# Minibinder mutations against a Bacteroidota zinc ribbon domain-containing protein

Target sequence: MEVSMEREQVDYILVYFSYLMTSDEALALRHCTSSEKLATMTEGDREKMTPIYLSKGWLTDEKDALDLLKDGIDRFYQNVAERIMAEHADKVFMNKCPKCGRLARTPKARQCGHCGNEWR

Starting binder: SEERRLRALYIQLMNQALQQRGRFKSEAALRAFFDRLAVRFGITSEAQLKVLDNSFRDAAEELFGQ

The two are predicted to dock like this:
Amino acid sequence: MEVSMEREQVDYILVYFSYLMTSDEALALRHCTSSEKLATMTEGDREKMTPIYLSKGWLTDEKDALDLLKDGIDRFYQNVAERIMAEHADKVFMNKCPKCGRLARTPKARQCGHCGNEWR
Amino acid sequence: SEERRLRALYIQLMNQALQQRGRFKSEAALRAFFDRLAVRFGITSEAQLKVLDNSFRDAAEELFGQ
């Protein structure tokens, strides 16, 4: 049950239905991306940029947001997508190809990227 | 890992673009925005550039597709 959702479904939800994330989830998402970028800098550049990233909301020190990341980013992505589907399934449009059943790349796509089928 | 980083890059680029829903007057304006994101995120490798291009196409479809 914990791994019922495929990576492409998770990513689709996180990309196209990100407005359904909580504030803590949105902070956590920006935080982990920003942390990886900061880790590529020299110590001096990191010291300069960290307060800037905090002021822009690209990093956070909020415990509730950081707790969401405790099991790593892959688990975090899965958890967010699962919560969105558990609480907001009626707002999530899964644009599946009527011919092959695979998820289209976007909610508005009218062509399947897997089998080439087109629809309105 | 590189796969994890490329996944995160795609999600971030798409979130940046779709946050600006309604602010792009044309596909050309969206392209210019993605060019700035490429600089901001230090996108240089062939794999990263492919992610950037895929992100642009997906964002254009979502923002301007009918």

All structures and binding effects described here were predicted by computation, not measured in a laboratory.

## Step 1: p.Ala32Glu, p.Glu62Ala

Binder Ala32, in helix 2, had no steady target contact. Glu62, in helix 3, lay against target Tyr16 and Lys108, with a backbone hydrogen bond to the latter.

Predicted binding was stronger, and this variant became the reference. Ala62 kept the Tyr16 contact and the backbone bond, while Glu32 made no contact. Binder Arg21 no longer sat near target Lys108, possibly easing repulsion, but neither mutation could be credited alone.

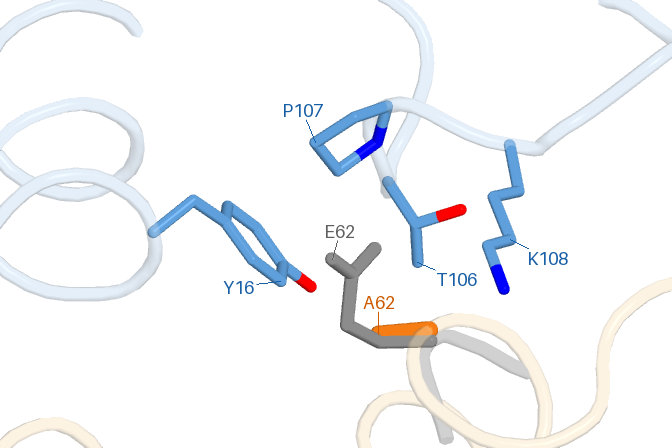
Close-up of p.Glu62Ala with target Tyr16, Thr106, Pro107 and Lys108 (old side chain gray, new one orange, target residues blue). The close-ups each come from a single predicted structure, whose polar contacts are dashed; some don't hold up in repeat predictions, and the text doesn't count them.

## Step 2: p.Ile43Val, p.Thr44Glu, p.Ala62Glu

Binder loop residues Ile43 and Thr44 had no lasting contacts; Ala62 touched target Tyr16 and bonded through its backbone to Lys108.

Predicted binding was essentially unchanged, so the reference stayed. Glu62 regained its packing on target Lys108, and the loop still made no contact. Position 62 seemed to accept either side chain.

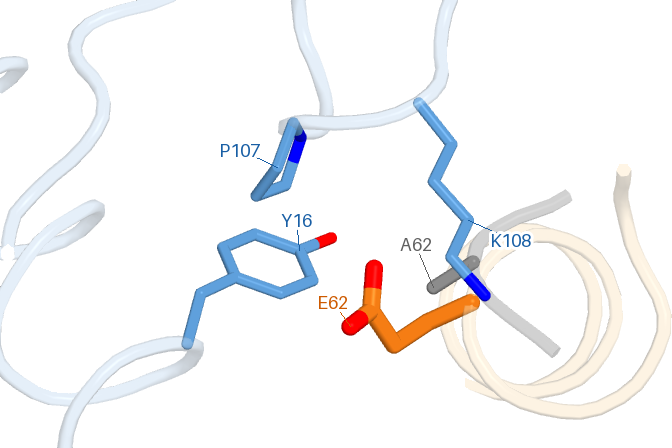
p.Ala62Glu beside target Tyr16, Pro107 and Lys108.

## Step 3: p.Asp58Asn, p.Glu61Leu

In helix 3, Asp58 formed a salt bridge with target Arg105 and touched Thr106. Glu61 hydrogen-bonded to target Thr106 and contacted Ala109.

The pair was computed to be neutral and was not kept. Asn58 only grazed the target, and Leu61 rested on target Thr106. New contacts from binder Asn54 and Arg57 to target Arg105 may have offset the lost polar bonds.

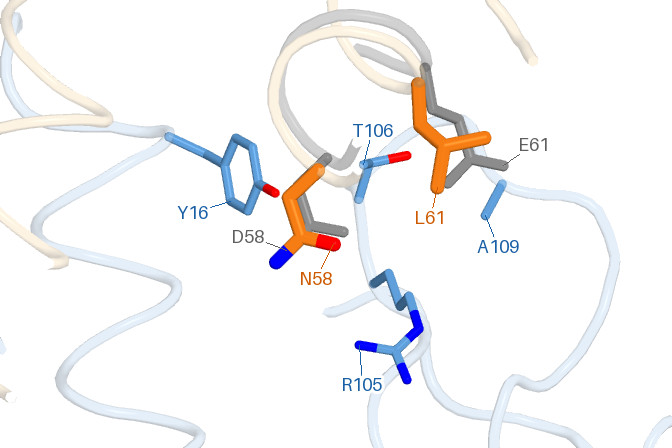
p.Asp58Asn and p.Glu61Leu with target Tyr16, Arg105, Thr106 and Ala109.

## Step 4: p.Arg5Ala, p.Arg7Ser

In helix 1, Arg5 touched target Thr40. Binder Arg7 formed salt bridges with target Asp11 and Asp74 and lay against Tyr77, despite the like charge of the target's own Arg7.

Predicted binding was far weaker, and the variant, which had no reliable pose, was dropped. Serine is too short and lacks the charge to bridge the aspartates, a likely cause, although losing Arg5 may have contributed.

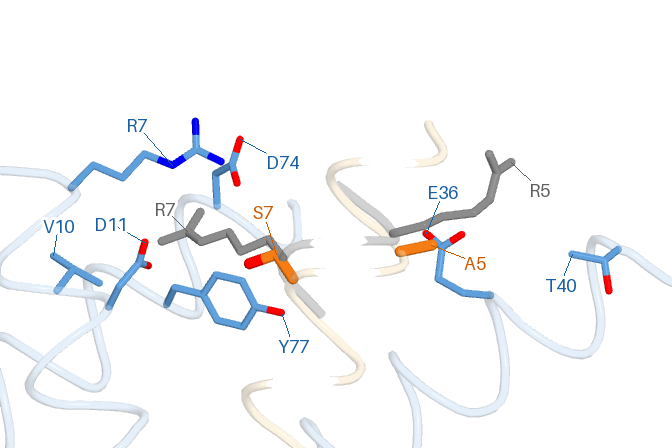
p.Arg5Ala and p.Arg7Ser with target Arg7, Asp11, Glu36, Thr40, Asp74 and Tyr77.

## Step 5: p.Asn15Val, p.Glu61Lys

Asn15, in helix 1, hydrogen-bonded to target Ser18, as Glu61 did to target Thr106.

The reference stood, with predicted binding about the same. Val15 packed against target Ser18 and Leu29, while Lys61 only brushed Thr106 and Lys108. Added nonpolar contact perhaps balanced the missing hydrogen bonds.

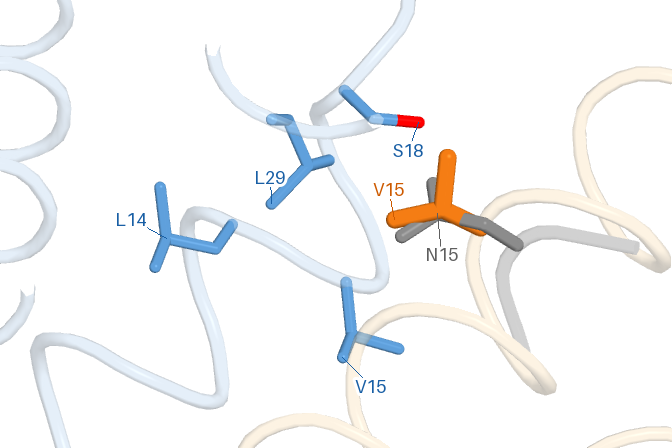
p.Asn15Val among target Leu14, Val15, Ser18 and Leu29.

## Step 6: p.Asn15His, p.Asn54Arg

Binder Asn15 bonded to target Ser18, whereas Asn54, in helix 3, had no steady partner.

Predicted binding improved, making this the new reference. His15 packed on target Leu29, binder Ile11 reached target Leu14, and binder Gln12 gained hydrogen bonds to target Thr33 and the Leu29 backbone. Since Arg54 made no steady contact, better seating of helix 1 was the likelier explanation.

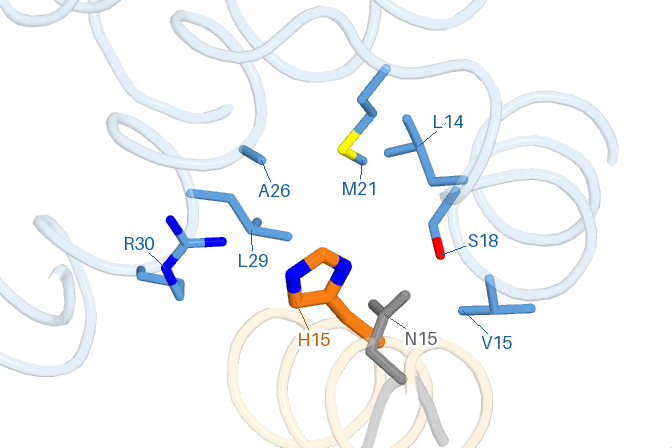
p.Asn15His with target Leu14, Ser18, Met21, Leu29 and Arg30.

## Step 7: p.Arg40Ala, p.Glu61Tyr

Arg40, in helix 2, rested on target Trp58. Glu61 hydrogen-bonded to target Thr106 and the Ala109 backbone.

These mutations were computed to be strongly unfavorable and were discarded. Ala40 lost contact, Tyr61 touched target Thr106 and Ala109 without bonding, and binder Ile11 left target Leu29. Because position 61 had tolerated leucine and lysine, truncating Arg40 or adding a bulky ring seemed likelier causes than the lost bonds.

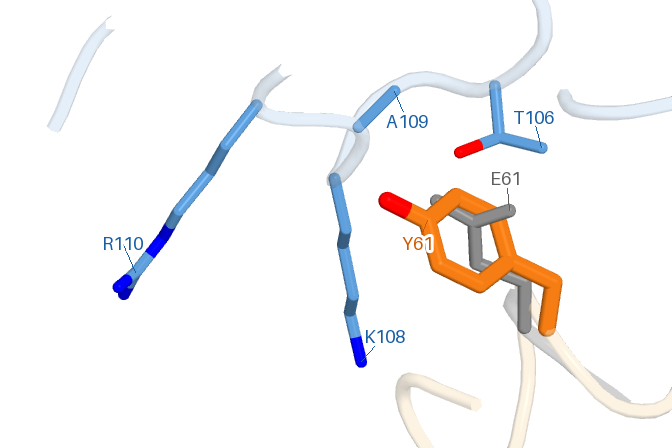
p.Glu61Tyr near target Thr106, Lys108, Ala109 and Arg110.

## Step 8: p.Leu18Met, p.Arg21Asn

Late in helix 1, Leu18 packed against target Tyr16, which Arg21 touched only lightly.

Predicted binding fell sharply, and the reference was retained. No dependable pose emerged to explain why. Flexible methionine may have fitted the aromatic ring less well than branched leucine, but the mutations were not separated.

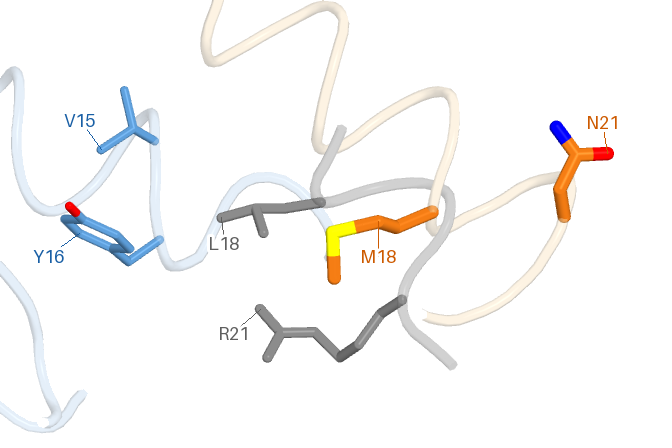
p.Leu18Met and p.Arg21Asn laid onto the reference pose, with target Val15 and Tyr16.

## Step 9: p.Arg7Lys, p.Met14Val, p.Glu61Val

Binder Arg7 bridged target Asp11 and Asp74, Met14 in helix 1 covered target Val15 and Tyr16, and Glu61 bonded to target Thr106 and Ala109.

Predicted binding was much weaker, so none was kept. The binder could not be placed with confidence. Lysine preserved the charge, so suspicion fell more on the valines, which are short and poor helix formers.

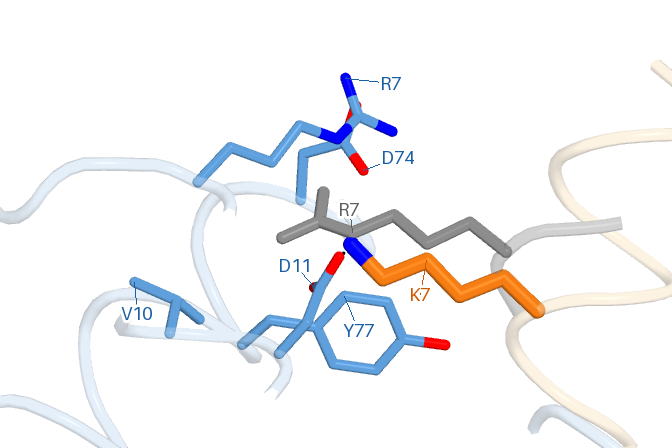
p.Arg7Lys with target Arg7, Val10, Asp11, Asp74 and Tyr77.

## Step 10: p.Arg7Lys, p.Ala62Ile

Binder Arg7 paired with both target aspartates, and Ala62 contacted target Tyr16 and Lys108.

With predicted binding effectively unchanged, the reference remained. Lys7 held target Asp11 and Tyr77 but not Asp74; Ile62 kept only target Tyr16. One salt bridge apparently sufficed, making lysine an unlikely sole cause of the result in step 9.

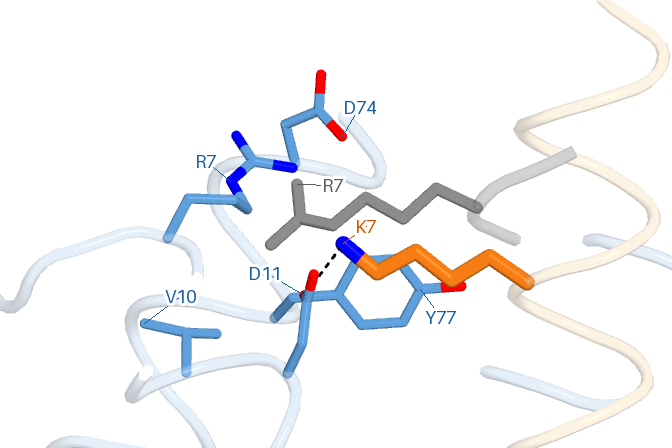
p.Arg7Lys facing target Asp11, Asp74 and Tyr77.

## Step 11: p.His15Tyr, p.Asp58Ala, p.Glu61Pro

His15 lay on target Leu29, Asp58 paired with target Arg105, and Glu61 bonded to target Thr106 and Ala109.

The combination was computed to be highly unfavorable, gave no trustworthy pose and was set aside. Proline may have disrupted helix 3, or tyrosine may have crowded the surface that histidine fitted.

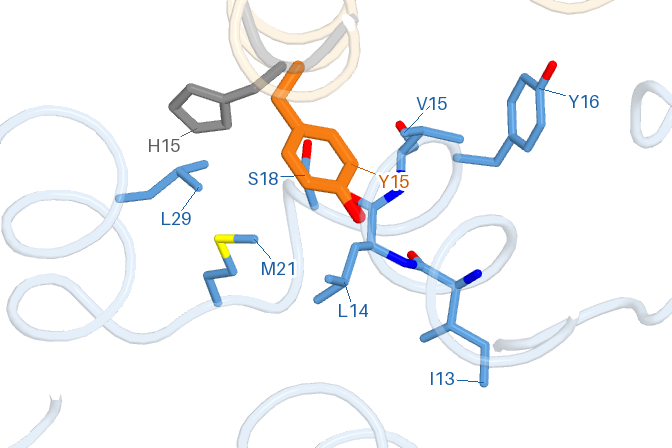
p.His15Tyr laid onto the reference pose, with target Leu14, Val15, Ser18, Met21 and Leu29.

## Step 12: p.Ala8Leu, p.Arg40Glu, p.Leu63Ile

Ala8, in helix 1, scarcely reached target Tyr77. Arg40 rested on target Trp58, and Leu63, in helix 3, grazed target Lys108.

Predicted binding was stronger, and all three mutations entered the reference. Leu8 packed against target Cys32, Thr33 and Ile73. Glu40 kept target Trp58 and added a salt bridge to Arg30, while Ile63 had no steady contact. Both the hydrophobic packing and the complementary charge plausibly helped.

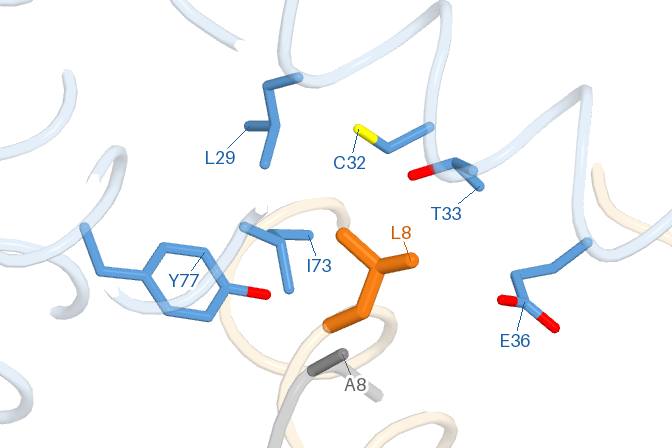
p.Ala8Leu among target Leu29, Cys32, Thr33, Glu36, Ile73 and Tyr77.

## Step 13: p.Arg7His, p.His15Val, p.Gly65Glu

Binder Arg7 bridged the target aspartates. His15 hydrogen-bonded to target Ser18 and touched Met21 and Leu29, while loop residue Gly65 made a backbone bond to target Lys108.

Predicted binding was reduced, and the variant was not adopted. His7 hydrogen-bonded to target Asp11 but formed no salt bridge, Val15 packed without bonding, and Glu65 hardly met target Lys108. Any of these polar losses could have mattered.

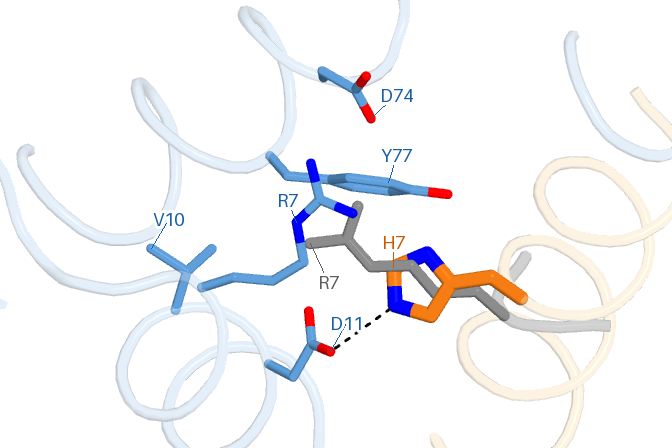
p.Arg7His with target Arg7, Val10, Asp11, Asp74 and Tyr77.

## Step 14: p.Phe41Trp, p.Gln66Ile

Phe41, in helix 2, packed against target Arg30 and Thr33; terminal Gln66 brushed target Lys108.

The reference was kept because predicted binding was weaker. Trp41 only skimmed target Arg30 and Lys37, Ile66 made no contact, and binder Glu40 lost its salt bridge. The larger ring probably fitted this spot poorly.

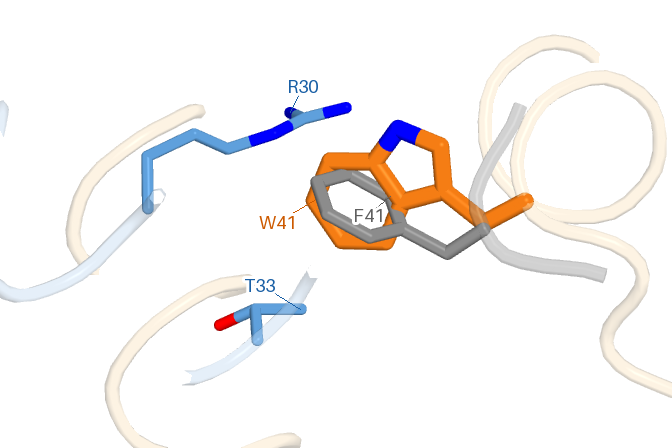
p.Phe41Trp beside target Arg30 and Thr33.

## Step 15: p.Ile11Leu, p.Phe41Gln, p.Glu61Arg

Ile11, in helix 1, sat among target Leu14, Leu29 and Tyr77. Phe41 covered target Arg30 and Thr33, and Glu61 bonded to target Thr106 and Lys108.

Predicted binding was greatly reduced, and the set was dropped. Leu11 added target Val15, but Gln41 and Arg61 made only faint contacts. Binder Glu40 lost target Arg30, His15 lost its backbone bond to target Ser18, and Leu18 left target Tyr19, suggesting a broadly disturbed fit.

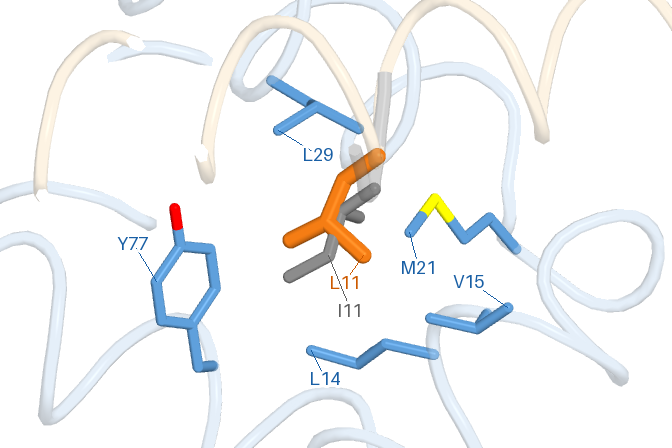
p.Ile11Leu with target Leu14, Val15, Met21, Leu29 and Tyr77.

## Step 16: p.Glu3Pro, p.Ile11Leu, p.Gln16Met

In helix 1, Glu3 formed a salt bridge with target Arg7, Ile11 contacted target Leu14, Leu29 and Tyr77, and Gln16 grazed target Arg30.

The variant was computed to be very unfavorable and was not carried forward. Pro3 lost the bridge, Met16 reached target Trp58, and Leu11 traded target Leu29 for Val15. Binder His15 and Leu18 suffered the same losses as in step 15, hinting that leucine's shape shifted the helix, though it was never tested alone.

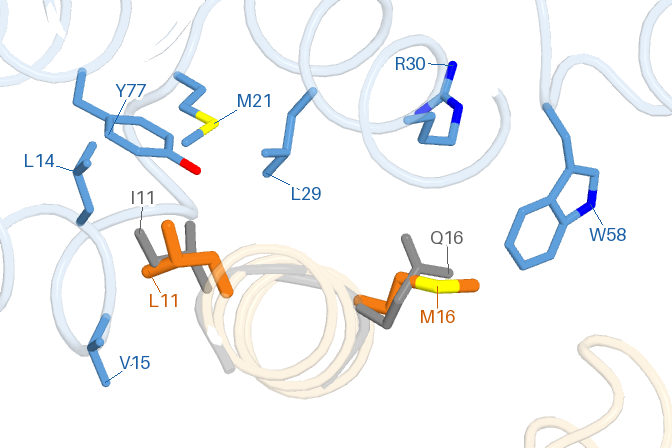
p.Ile11Leu and p.Gln16Met with target Leu14, Val15, Leu29, Arg30, Trp58 and Tyr77.

## Step 17: p.Leu8Gln, p.Glu61Asp

Leu8 packed on target Cys32, Thr33 and Ile73, and Glu61 bonded to target Thr106 and Lys108.

Predicted binding weakened, leaving the reference in place. Gln8 hydrogen-bonded to target Tyr77 and the Cys32 backbone but lost Thr33 and Ile73; the shorter Asp61 lost target Thr106. The new polar bonds probably did not repay the lost hydrophobic packing.

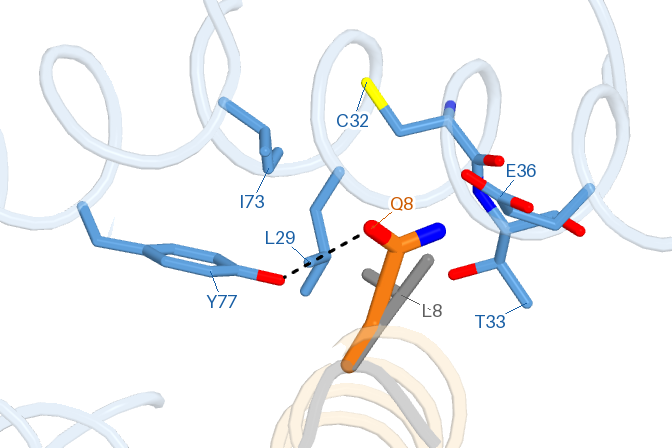
p.Leu8Gln with target Leu29, Cys32, Thr33, Glu36, Ile73 and Tyr77.

## Step 18: p.Glu3Leu, p.Gln16Phe, p.Arg21Ala

Binder Glu3 paired with target Arg7, Gln16 lightly touched target Arg30, and Arg21 lay against target Tyr19.

This set was computed to be unfavorable and was left out. Leu3 and Ala21 lost contact, while Phe16 packed on target Arg30 and Trp58. Binder Glu40 lost its bridge to Arg30, perhaps because the new ring intruded.

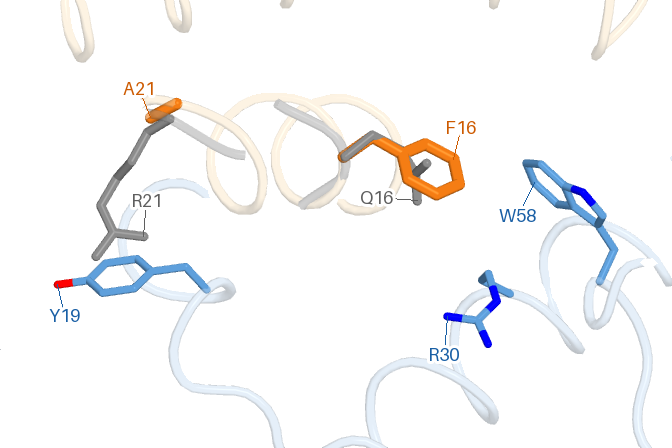
p.Gln16Phe and p.Arg21Ala with target Tyr19, Arg30 and Trp58.

## Step 19: p.Arg7Lys, p.Asp58Ser

Binder Arg7 bridged target Asp11 and Asp74. Asp58 hydrogen-bonded to target Tyr16 and paired with Arg105.

Predicted binding held steady, and so did the reference. Lys7 kept target Asp11 while binder Arg4 took up target Asp74, possibly compensating. Ser58 preserved the bond to target Tyr16, suggesting that the Arg105 bridge was dispensable.

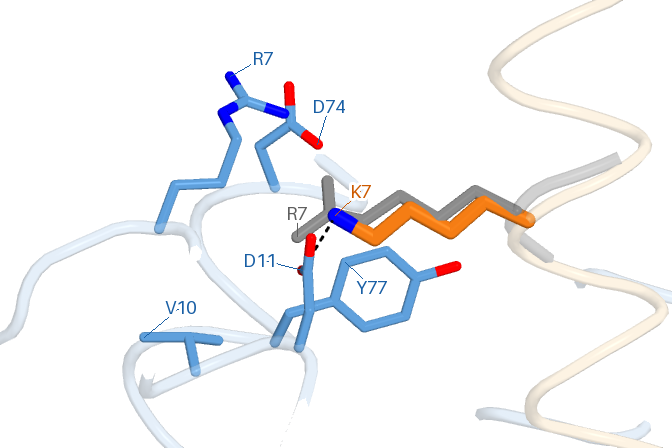
p.Arg7Lys alongside target Arg7, Asp11, Asp74 and Tyr77.

## The resulting design

The best design was the reference from step 12, carrying p.Ala8Leu, p.Asn15His, p.Ala32Glu, p.Arg40Glu, p.Asn54Arg, p.Glu62Ala and p.Leu63Ile. Its predicted binding was far stronger than the starting binder's, with a confidently modelled interface.

Final binder: SEERRLRLLYIQLMHQALQQRGRFKSEAALREFFDRLAVEFGITSEAQLKVLDRSFRDAAEAIFGQ

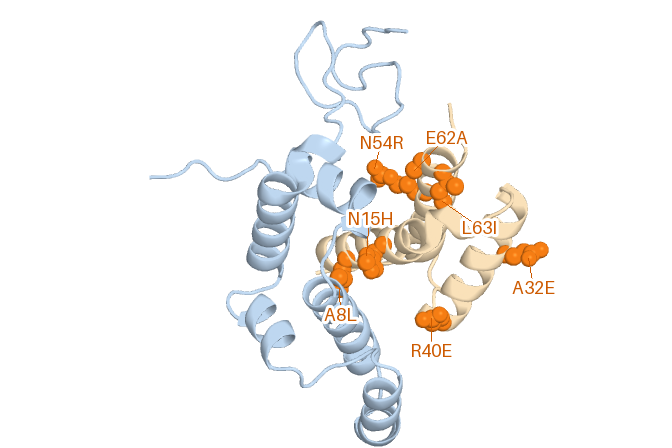
The whole final complex, target pale blue and binder pale orange, with side chains that differ from the start as orange spheres.

## What the predictions favored for this target

Helix 1 carried most of the interface. The predictions favored arginine or lysine at binder position 7, facing target Asp11, and leucine at 8, against target Cys32, Thr33 and Ile73. They also favored Ile11 among target Leu14, Leu29 and Tyr77, His15 beside target Ser18, and the nonpolar Met14 and Leu18 on target Tyr16. In helix 2, acidic Glu40 and aromatic Phe41 suited target Arg30. Helix 3 was more forgiving, accepting several side chains at 58, 61 and 62.

Since mutations always came in groups, the cautions were inferences. Predicted binding was weaker in variants that removed the positive charge at binder position 7 or the glutamate at 3, made position 8 polar, put leucine at 11, replaced Met14, Leu18 or Phe41, truncated position 40, or placed proline in a helix.